A tyrosine on a loop, beside a cluster of leucines, marked the site addressed on the target, a nucleotidyltransferase family protein from unclassified Betaproteobacteria. The binder was a helical miniprotein of 67 residues. All structures and binding outcomes described here were predicted by a model, and none was measured in an assay.

Target sequence: MSAELEVLQDALGRLERAGIAYMLTGSLALSYYAEPRMTRDIDLVVECAGRDPERLAALFEPEYYVSEADVARALADRSMFNVLHLEKLVKLDLIVRKEARFRVHEFERRVRVRVAGFDAWIATREDLILSKLIWAEQSGSELQLRDVRALLAGGADLGYLRRWATDLGVADMLEKCLDERHNA

Starting binder: QEILTRREFIENAREAIEKLLKENGSGSSEEYDRAFQEFLLELIDSDSDYYSVFESFLERLAERLRR

Folding the sequences together gives this model.
């Protein structure tokens, strides 16, 4: 098991024992559905509103470095904070779940799957596609669109995707990826 | 190469960063934490050996404090 997967498993155990709901997203969630590009980042959406920043930071001690000030800021503005494994030098990005309708919906739809010998909650294929489209719209990143095409290739609920893509303002981008899927 | 564990190296680096900040009139725990986090992130992102990353970081931090 890679250092990244060992750290993921350990971090998820800590979150579960504390009763903190989470959803794996980003490049590791992509690897469950499609062949990923290489990345060492671990991205977790966490439902931790109302938690005490000191106690949340302490959840990862002493094996991890966590800035309590950053945790407090992230909770206040629903942003993110880093959790850094000191021995293995692995970074987790813990993203406080946002209140936007899609983000709540995405989190509620998360699925439990077997990842590298342990269970993890991950974003659905469709919601991962939508998240990458949002990111691509904001950043102009062609890498995100490559990921979207890879995810689409494994089959997806197109009706669901089109409905939410329209609501999220990424419908044109979605249709472009669907057309390019056939031109592979 | 020194046979320190990665953890021991990082703890030694933390102490050196704090000493440098203290010697230059920076005394808040927030300043220490921010500098240490910056170092850890550079270490994670770098392909260079740990000692090279650390020495470069300290040089840049010392230069910043002289201004």
């Amino acid at each position: 098991m890679s250092a990244e997967l060992e750290v993921l498993q350990d971090a998820l155990g800590r979150l579960e024992r504390a009763g903190i709901a989470y959803m794996l997203t980003g490049s590791l969630a992509l690897s469950y559905y499609a062949e990923p590009r290489m990345t060492r980042d671990i991205d977790l959406v966490v439902e931790c509103a109302g938690r005490d920043p000191e106690r949340l930071a302490a959840l990862f001690e002493p094996e991890y470095y966590v800035s309590e000030a950053d945790v407090a800021r992230a909770l206040a503005d629903r942003s993110m904070f880093n959790v850094l494994h000191l021995e293995k030098l692995v970074k987790l990005d813990l993203i406080v779940r946002k209140e936007a309708r899609f983000r709540v919906h995405e989190f509620e739809r998360r699925v439990r799957v077997r990842v590298a010998g342990f269970d993890a909650w991950i974003a659905t294929r469709e919601d991962l596609i939508l998240s990458k489209l949002i990111w691509a719209e904001q950043s102009g990143s062609e890498l995100q669109l490559r990921d979207v095409r890879a995810l689409l290739a494994g089959g997806a609920d197109l009706g669901y995707l089109r409905r939410w893509a329209t609501d999220l303002g990424v419908a044109d981008m979605l249709e472009k990826c669907l057309d390019e899927r056939h031109n592979a | 190469q020194e046979i320190l564990t990665r953890r021991e190296f990082i703890e030694n680096a933390r102490e050196a960063i704090e000493k440098l900040l203290k010697e230059n009139g920076s005394g808040s725990s927030e300043e220490y934490d921010r500098a240490f986090q910056e170092f850890l992130l550079e270490l994670i992102d770098s392909d260079s050996d740990y000692y090279s990353v650390f020495e470069s970081f300290l040089e840049r931090l010392a230069e910043r404090l002289r201004r």

Binder helix 2 lay across the target's Tyr65, Leu84, Leu86 and Leu89, while helix 1 reached the target loops at Pro62 and Glu87. Each mutant was made from the running best, initially the starting design, and compared with it.

## Mutant 1

The binder's arginine 14 was changed to leucine, phenylalanine 36 to leucine and isoleucine 44 to phenylalanine. Arg14 had grazed target Tyr65, Phe36 had rested on it, and Ile44 had met target Leu84, Leu89 and Lys91. With these substitutions, predicted affinity fell sharply. No reliable pose emerged; lost aromatic packing at position 36 or crowding at 44 may have contributed.

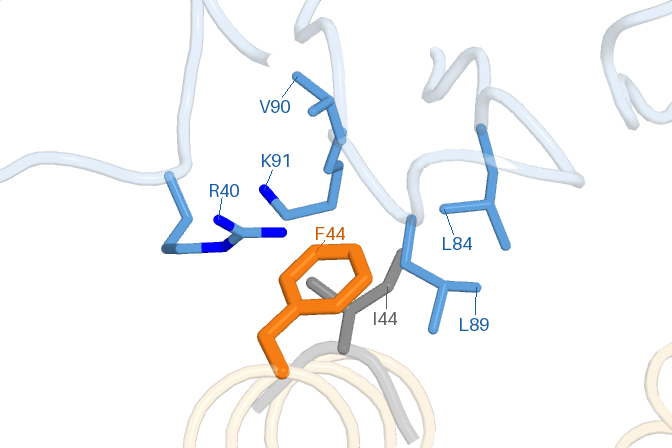
Isoleucine 44 to phenylalanine near target Leu84, Leu89 and Lys91, with the old side chain gray, the new one orange and target residues blue. In every panel, a dashed line is a polar contact in that particular model; the description keeps to bonds found in a majority of the models.

## Mutant 2

Binder phenylalanine 36 went to tyrosine, leucine 40 to serine, leucine 43 to glutamate and tyrosine 50 to phenylalanine. Phe36 had contacted target Tyr65, Leu40 had spanned target Tyr65, Leu84 and Leu86, and Leu43 and Tyr50 had met target Leu89. According to the model, binding was likely much diminished. The binder could not be placed confidently, plausibly because polar side chains at 40 and 43 suited the target's leucines poorly.

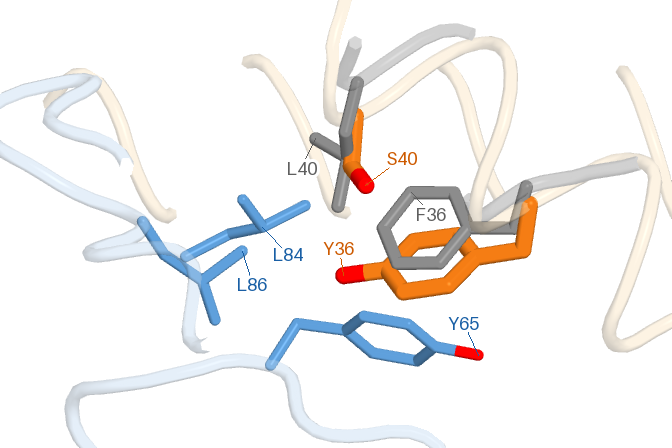
Leucine 40 to serine and phenylalanine 36 to tyrosine, superposed on the earlier pose, with target Tyr65, Leu84 and Leu86.

## Mutant 3

Binder glutamine 37, which lay against target Tyr65 and hydrogen-bonded to target Asp70, was changed to histidine. Predicted binding after this substitution was stronger, and the mutant became the running best. His37 kept the Tyr65 contact but bonded to target Asn82 instead. Its flat, polar ring may have combined packing and hydrogen bonding better than a flexible amide.

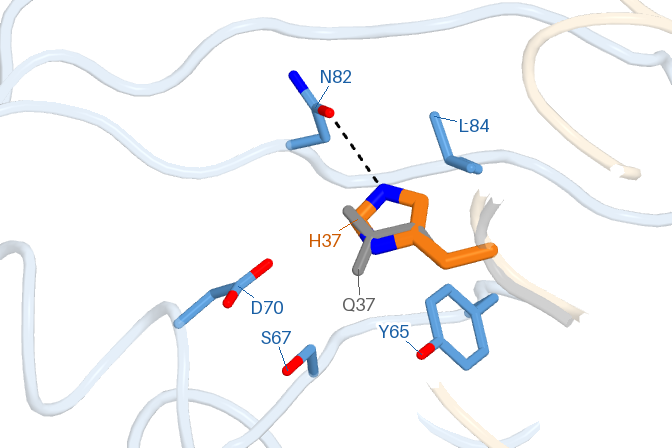
Glutamine 37 to histidine, with target Tyr65, Asp70 and Asn82.

## Mutant 4

This mutant changed binder arginine 14 to proline, leucine 40 to phenylalanine and leucine 43 to lysine. The old residues had, respectively, brushed target Tyr65, bridged target Tyr65, Leu84 and Leu86, and covered target Leu89. Relative to the running best, computed affinity was greatly lowered. No convincing complex formed. Proline could have disrupted helix 1, and lysine put a charge where a hydrophobic contact had been.

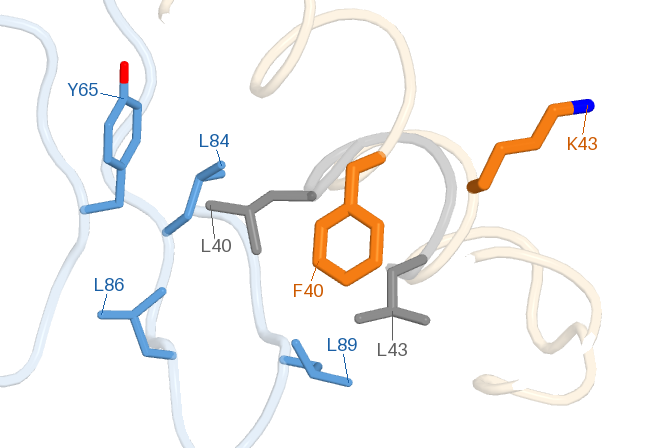
Leucine 40 to phenylalanine and leucine 43 to lysine, superposed on the earlier pose, with target Tyr65, Leu84, Leu86 and Leu89.

## Mutant 5

Binder histidine 37 went to tyrosine, leucine 40 to phenylalanine, leucine 41 to serine and isoleucine 44 to valine. His37 had engaged target Tyr65 and Asn82, while the other three had all touched target Leu84, among other neighbours. When the binder carried these substitutions, its predicted affinity fell.

Tyr37 hydrogen-bonded to target Asp70, Phe40 left target Tyr65 for Leu89, Val90 and Lys91, and Ser41 and Val44 no longer reached target Leu84. The backbone hydrogen bond of binder Asp33 to target Tyr65 also disappeared. The new contacts apparently did not compensate for those surrendered.

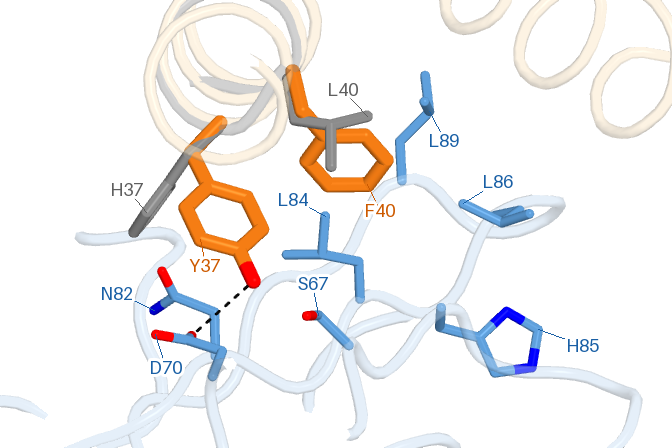
Histidine 37 to tyrosine and leucine 40 to phenylalanine, with the old binder superposed on the new pose, near target Asp70, Asn82, Leu84 and Leu86.

## Mutant 6

Binder arginine 14, in marginal contact with target Tyr65, was changed to glutamine. The model indicated that this likely diminished binding. Gln14 made no lasting target contact. So small a loss explained little, although arginine's reach or its charge near an acidic target surface may have mattered.

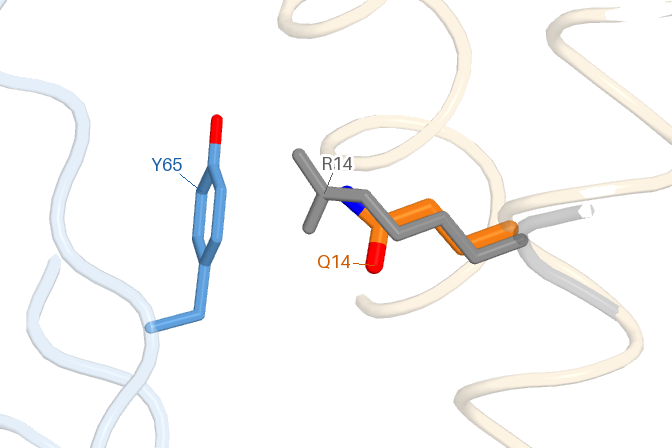
Arginine 14 to glutamine, with target Tyr65.

## Mutant 7

Binder arginine 6 went to threonine, glutamate 18 to lysine, glutamate 23 to alanine and tyrosine 50 to arginine. Arg6 had lain against target Glu87 and Leu89 and bonded to the Glu87 backbone, Tyr50 had touched target Leu89, and neither glutamate had a steady partner. Binding was predicted to be stronger, and all four substitutions entered the running best.

Thr6 kept the packing without the hydrogen bond, and the other three new residues made no steady target contact. Target Leu86 now met binder Phe36 in place of Ile10. These contacts did not explain the gain, though a less negative binder may have suited the acidic site.

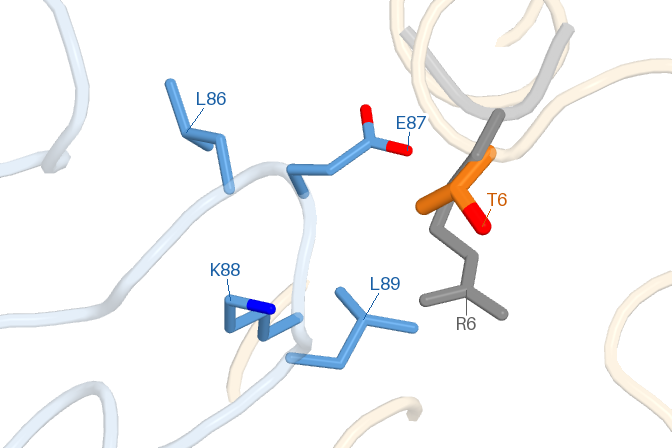
Arginine 6 to threonine, with target Leu86, Glu87 and Leu89.

## Mutant 8

Binder threonine 6 was returned to arginine and histidine 37 to glutamine, while aspartate 45 went to glutamate and arginine 67 to glutamine. Thr6 had met target Glu87 and Leu89, His37 had engaged target Tyr65 and Asn82, Asp45 had skimmed target Lys91, and Arg67 had no steady partner. Against the running best, modelled affinity was much lowered. Arg6 and Gln37 recovered their original hydrogen bonds, but the bond to target Asn82 was lost. Reversing the substitution of mutant 3 probably accounted for part of the decline.

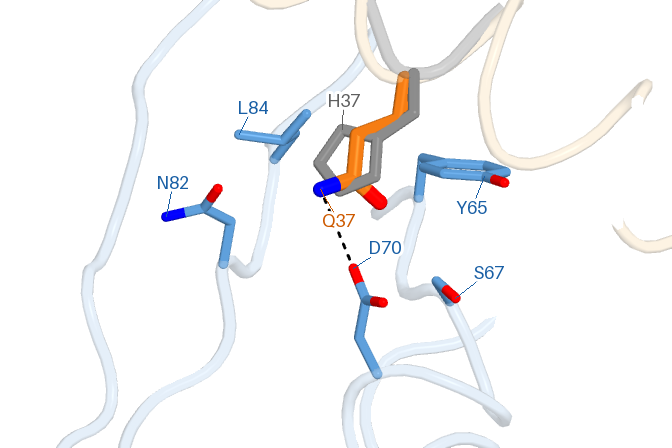
Histidine 37 to glutamine, with target Tyr65, Asp70 and Asn82.

## Mutant 9

Binder histidine 37 went to aspartate, leucine 40 to phenylalanine, leucine 41 to serine and leucine 43 to phenylalanine. His37 had engaged target Tyr65 and Asn82, and the three leucines together had covered target Tyr65, Leu84, Leu86 and Leu89. With these changes, expected affinity fell steeply.

The pose shifted. Asp37 kept the bond to target Asn82 and formed a salt bridge with target Lys91, but it left Tyr65 and approached the like charge of target Asp93. Phe40 lost target Leu86 and Ser41 lost target Leu84. The salt bridge seemingly could not offset repulsion and disturbed packing.

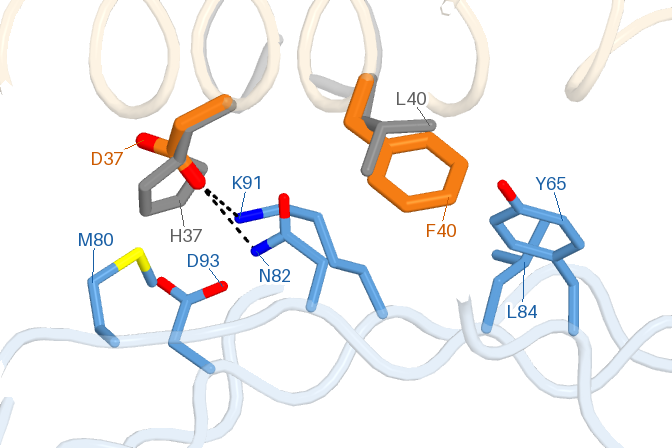
Leucine 40 to phenylalanine and histidine 37 to aspartate, with the old binder superposed on the new pose, near target Tyr65, Asn82, Lys91 and Asp93.

## Mutant 10

Binder arginine 7 went to leucine, histidine 37 to phenylalanine, leucine 40 to alanine and leucine 41 to proline. Arg7 had grazed target Glu87, His37 had engaged target Tyr65 and Asn82, and both leucines had lain on target Leu84. By the model's account, binding was likely far weaker. No dependable pose was found. Phenylalanine lacked histidine's hydrogen-bonding groups, alanine offered little packing surface, and proline may have distorted helix 2.

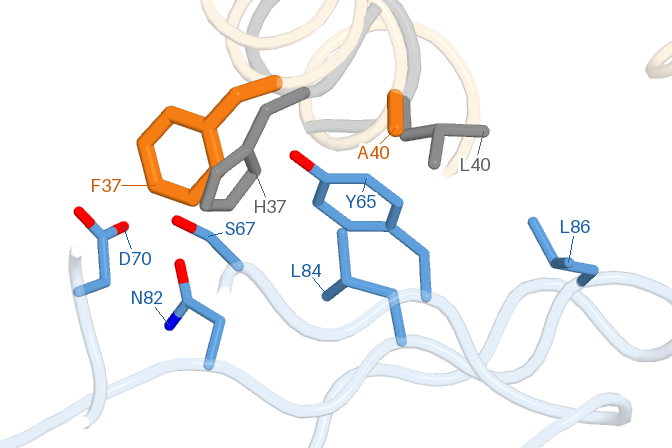
Histidine 37 to phenylalanine and leucine 40 to alanine, superposed on the earlier pose, with target Tyr65, Asn82, Leu84 and Leu86.

## Mutant 11

Binder isoleucine 10 went to leucine, leucine 43 to valine and isoleucine 44 to phenylalanine. Ile10 had lightly touched target Leu86 and Leu89, Leu43 had covered Leu89, and Ile44 had met target Leu84, Leu89 and Lys91. Computed binding afterwards was much weaker, and the pose was uncertain. All three replacements were hydrophobic, which suggested that side-chain shape also mattered here.

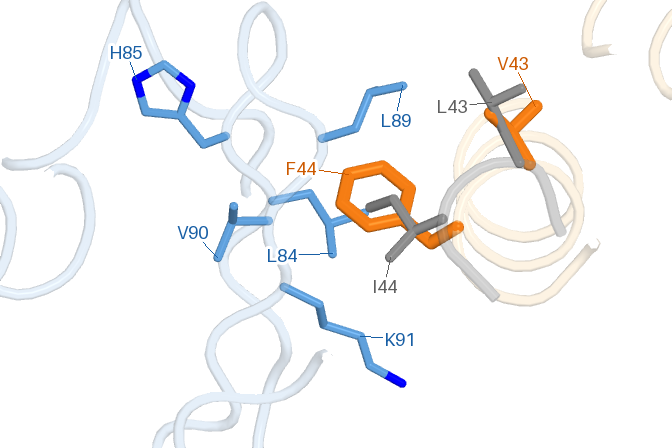
Isoleucine 44 to phenylalanine and leucine 43 to valine, with target Leu84, Leu89 and Lys91.

## Mutant 12

Binder glutamate 2 went to arginine, threonine 6 to arginine, isoleucine 10 to valine and histidine 37 to glutamine. Glu2 had no steady partner, Thr6 had met target Glu87 and Leu89, Ile10 had brushed target Leu86 and Leu89, and His37 had engaged target Tyr65 and Asn82. Relative to the running best, predicted affinity was lowered. Arg6 lost target Leu89, and Gln37 again exchanged target Asn82 for Asp70, consistent with a preference for histidine at 37.

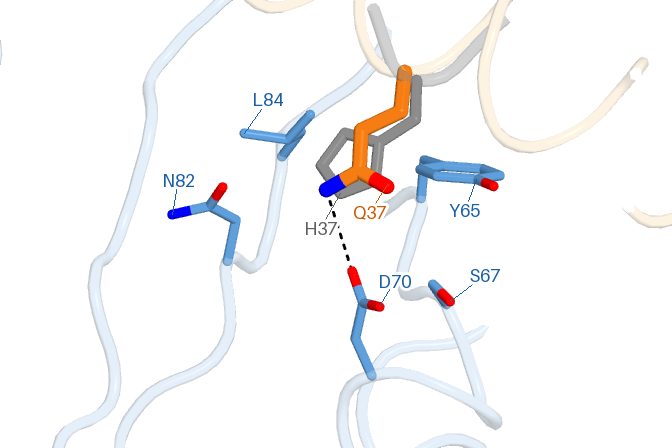
Histidine 37 to glutamine, with target Tyr65, Asp70 and Asn82.

## Mutant 13

Binder glutamate 30, on helix 2 and without a steady target contact, was changed to alanine. With this substitution, predicted affinity held roughly steady, and the running best was retained. Ala30 likewise made no contact, so the position probably contributed little.

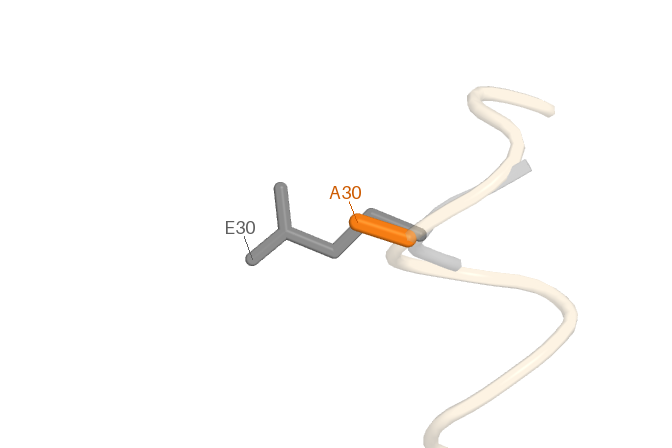
Glutamate 30 to alanine, with no target residue near enough to be drawn.

## Mutant 14

Binder isoleucine 10 went to valine, aspartate 33 to proline and leucine 40 to valine. Ile10 had skimmed target Leu86 and Leu89, the Asp33 backbone had bonded to target Tyr65, and Leu40 had spanned target Tyr65, Leu84 and Leu86. The model suggested that binding was greatly diminished. Pro33 preserved the backbone bond, Val10 only grazed Leu86, and Val40 lost Tyr65. Valine was perhaps too short to bridge the site, and proline may have strained the helix.

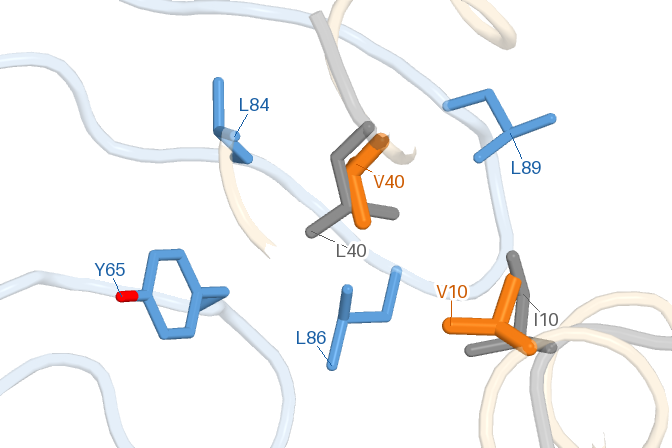
Leucine 40 to valine and isoleucine 10 to valine, with target Tyr65, Leu84, Leu86 and Leu89.

## Mutant 15

Binder asparagine 12, on helix 1 and lacking a steady target partner, was changed to alanine. Modelled binding was about the same, and the substitution was not kept. Ala12 stayed clear of the target, and binder Thr6 lost its contact with target Leu89 at no apparent cost.

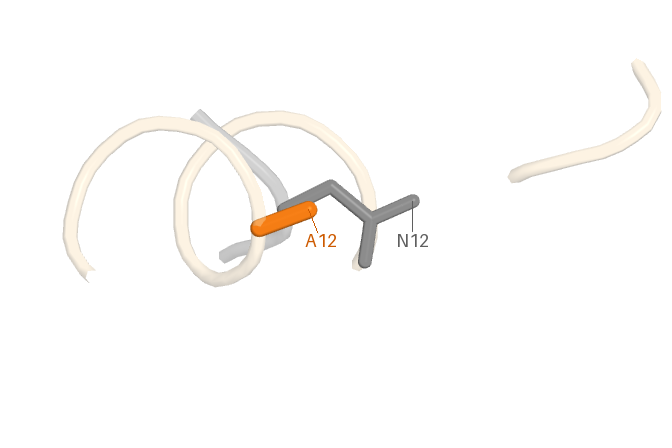
Asparagine 12 to alanine, with no target residue near enough to be drawn.

## Mutant 16

Binder arginine 7 went to glycine, arginine 14 to phenylalanine and isoleucine 44 to leucine. The arginines had grazed target Glu87 and Leu86, respectively, and Ile44 had met target Leu84, Leu89 and Lys91. Compared with the running best, computed affinity was severely lowered. The model settled on no clear pose. Glycine may have loosened helix 1, and losing Arg14 had already been unfavorable in mutant 6.

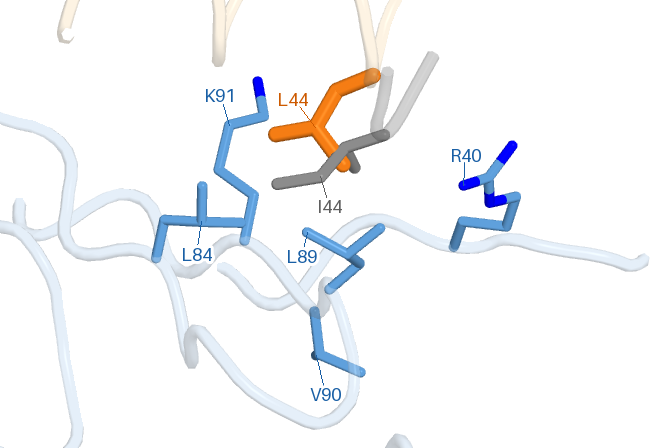
Isoleucine 44 to leucine, with target Leu84, Leu89 and Lys91.

## Mutant 17

Binder isoleucine 10 went to valine, phenylalanine 36 to arginine, leucine 41 to arginine and aspartate 45 to asparagine. Phe36 had rested on target Tyr65 and Leu86, and Leu41 on target Leu84; Ile10 had brushed target Leu86 and Leu89, and Asp45 target Lys91. When the binder carried all four, predicted affinity fell heavily. No trustworthy pose remained, plausibly because two charges now faced a hydrophobic surface.

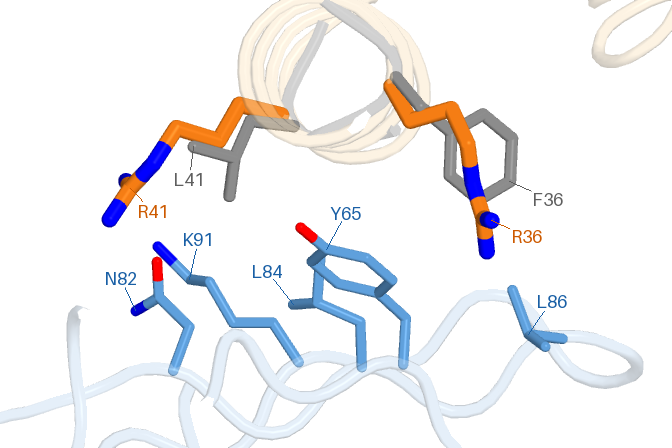
Leucine 41 to arginine and phenylalanine 36 to arginine, superposed on the earlier pose, with target Tyr65, Leu84 and Leu86.

## Mutant 18

Binder isoleucine 10 went to valine, glutamate 11 to aspartate and phenylalanine 36 to tyrosine. Ile10 had skimmed target Leu86 and Leu89, Glu11 had no steady partner, and Phe36 had rested on target Tyr65 and Leu86. From what the model said, these substitutions likely enhanced binding, and all three were kept.

Tyr36 remained on Tyr65 but released Leu86, which now lay against binder Val10 and Arg7. Arg7 also regained a hydrogen bond to the backbone of target Pro62. Helix 1 may thus have seated better, although no single substitution could be credited: Val10 and Tyr36 had each appeared in mutants predicted to be weaker.

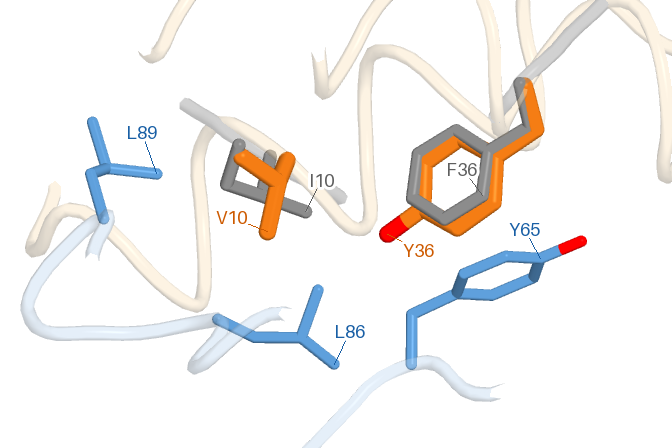
Phenylalanine 36 to tyrosine and isoleucine 10 to valine, with target Tyr65, Leu86 and Leu89.

## The resulting design

Mutant 18, which combined its own substitutions with those of mutants 3 and 7, was the best overall. Its interface was modelled confidently, and it was predicted to bind far better than the starting design.

Final binder: QEILTTREFVDNAREAIKKLLKANGSGSSEEYDRAYHEFLLELIDSDSDRYSVFESFLERLAERLRR

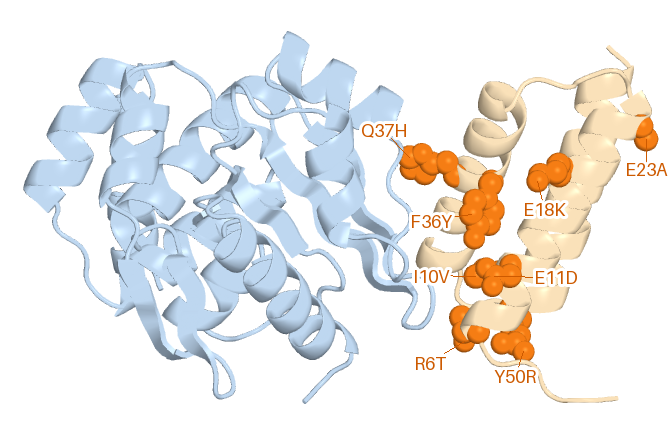
The final complex, with the target pale blue, the binder pale orange and side chains that differ from the start as orange spheres.

The predictions favored an aliphatic core on binder helix 2: Leu40 bridging target Tyr65, Leu84 and Leu86, Leu41 on Leu84, Leu43 on Leu89, and Ile44 against Leu84, Leu89 and Lys91. Every mutant that altered this core fared worse, although always with several substitutions at once. Beside it, they favored an aromatic ring at binder position 36 against target Tyr65, and histidine at 37, which touched that tyrosine while bonding to target Asn82. On helix 1, the preferred combination was Thr6 beside target Glu87, Val10 on target Leu86, Arg7 reaching the target's Pro62 backbone, and a retained Arg14. Alanine at binder position 12 or 30 made little difference. The predictions argued against charged, polar, smaller or bulkier replacements in the core, against proline or glycine in the contacting helices, and against trading established packing for a new polar contact.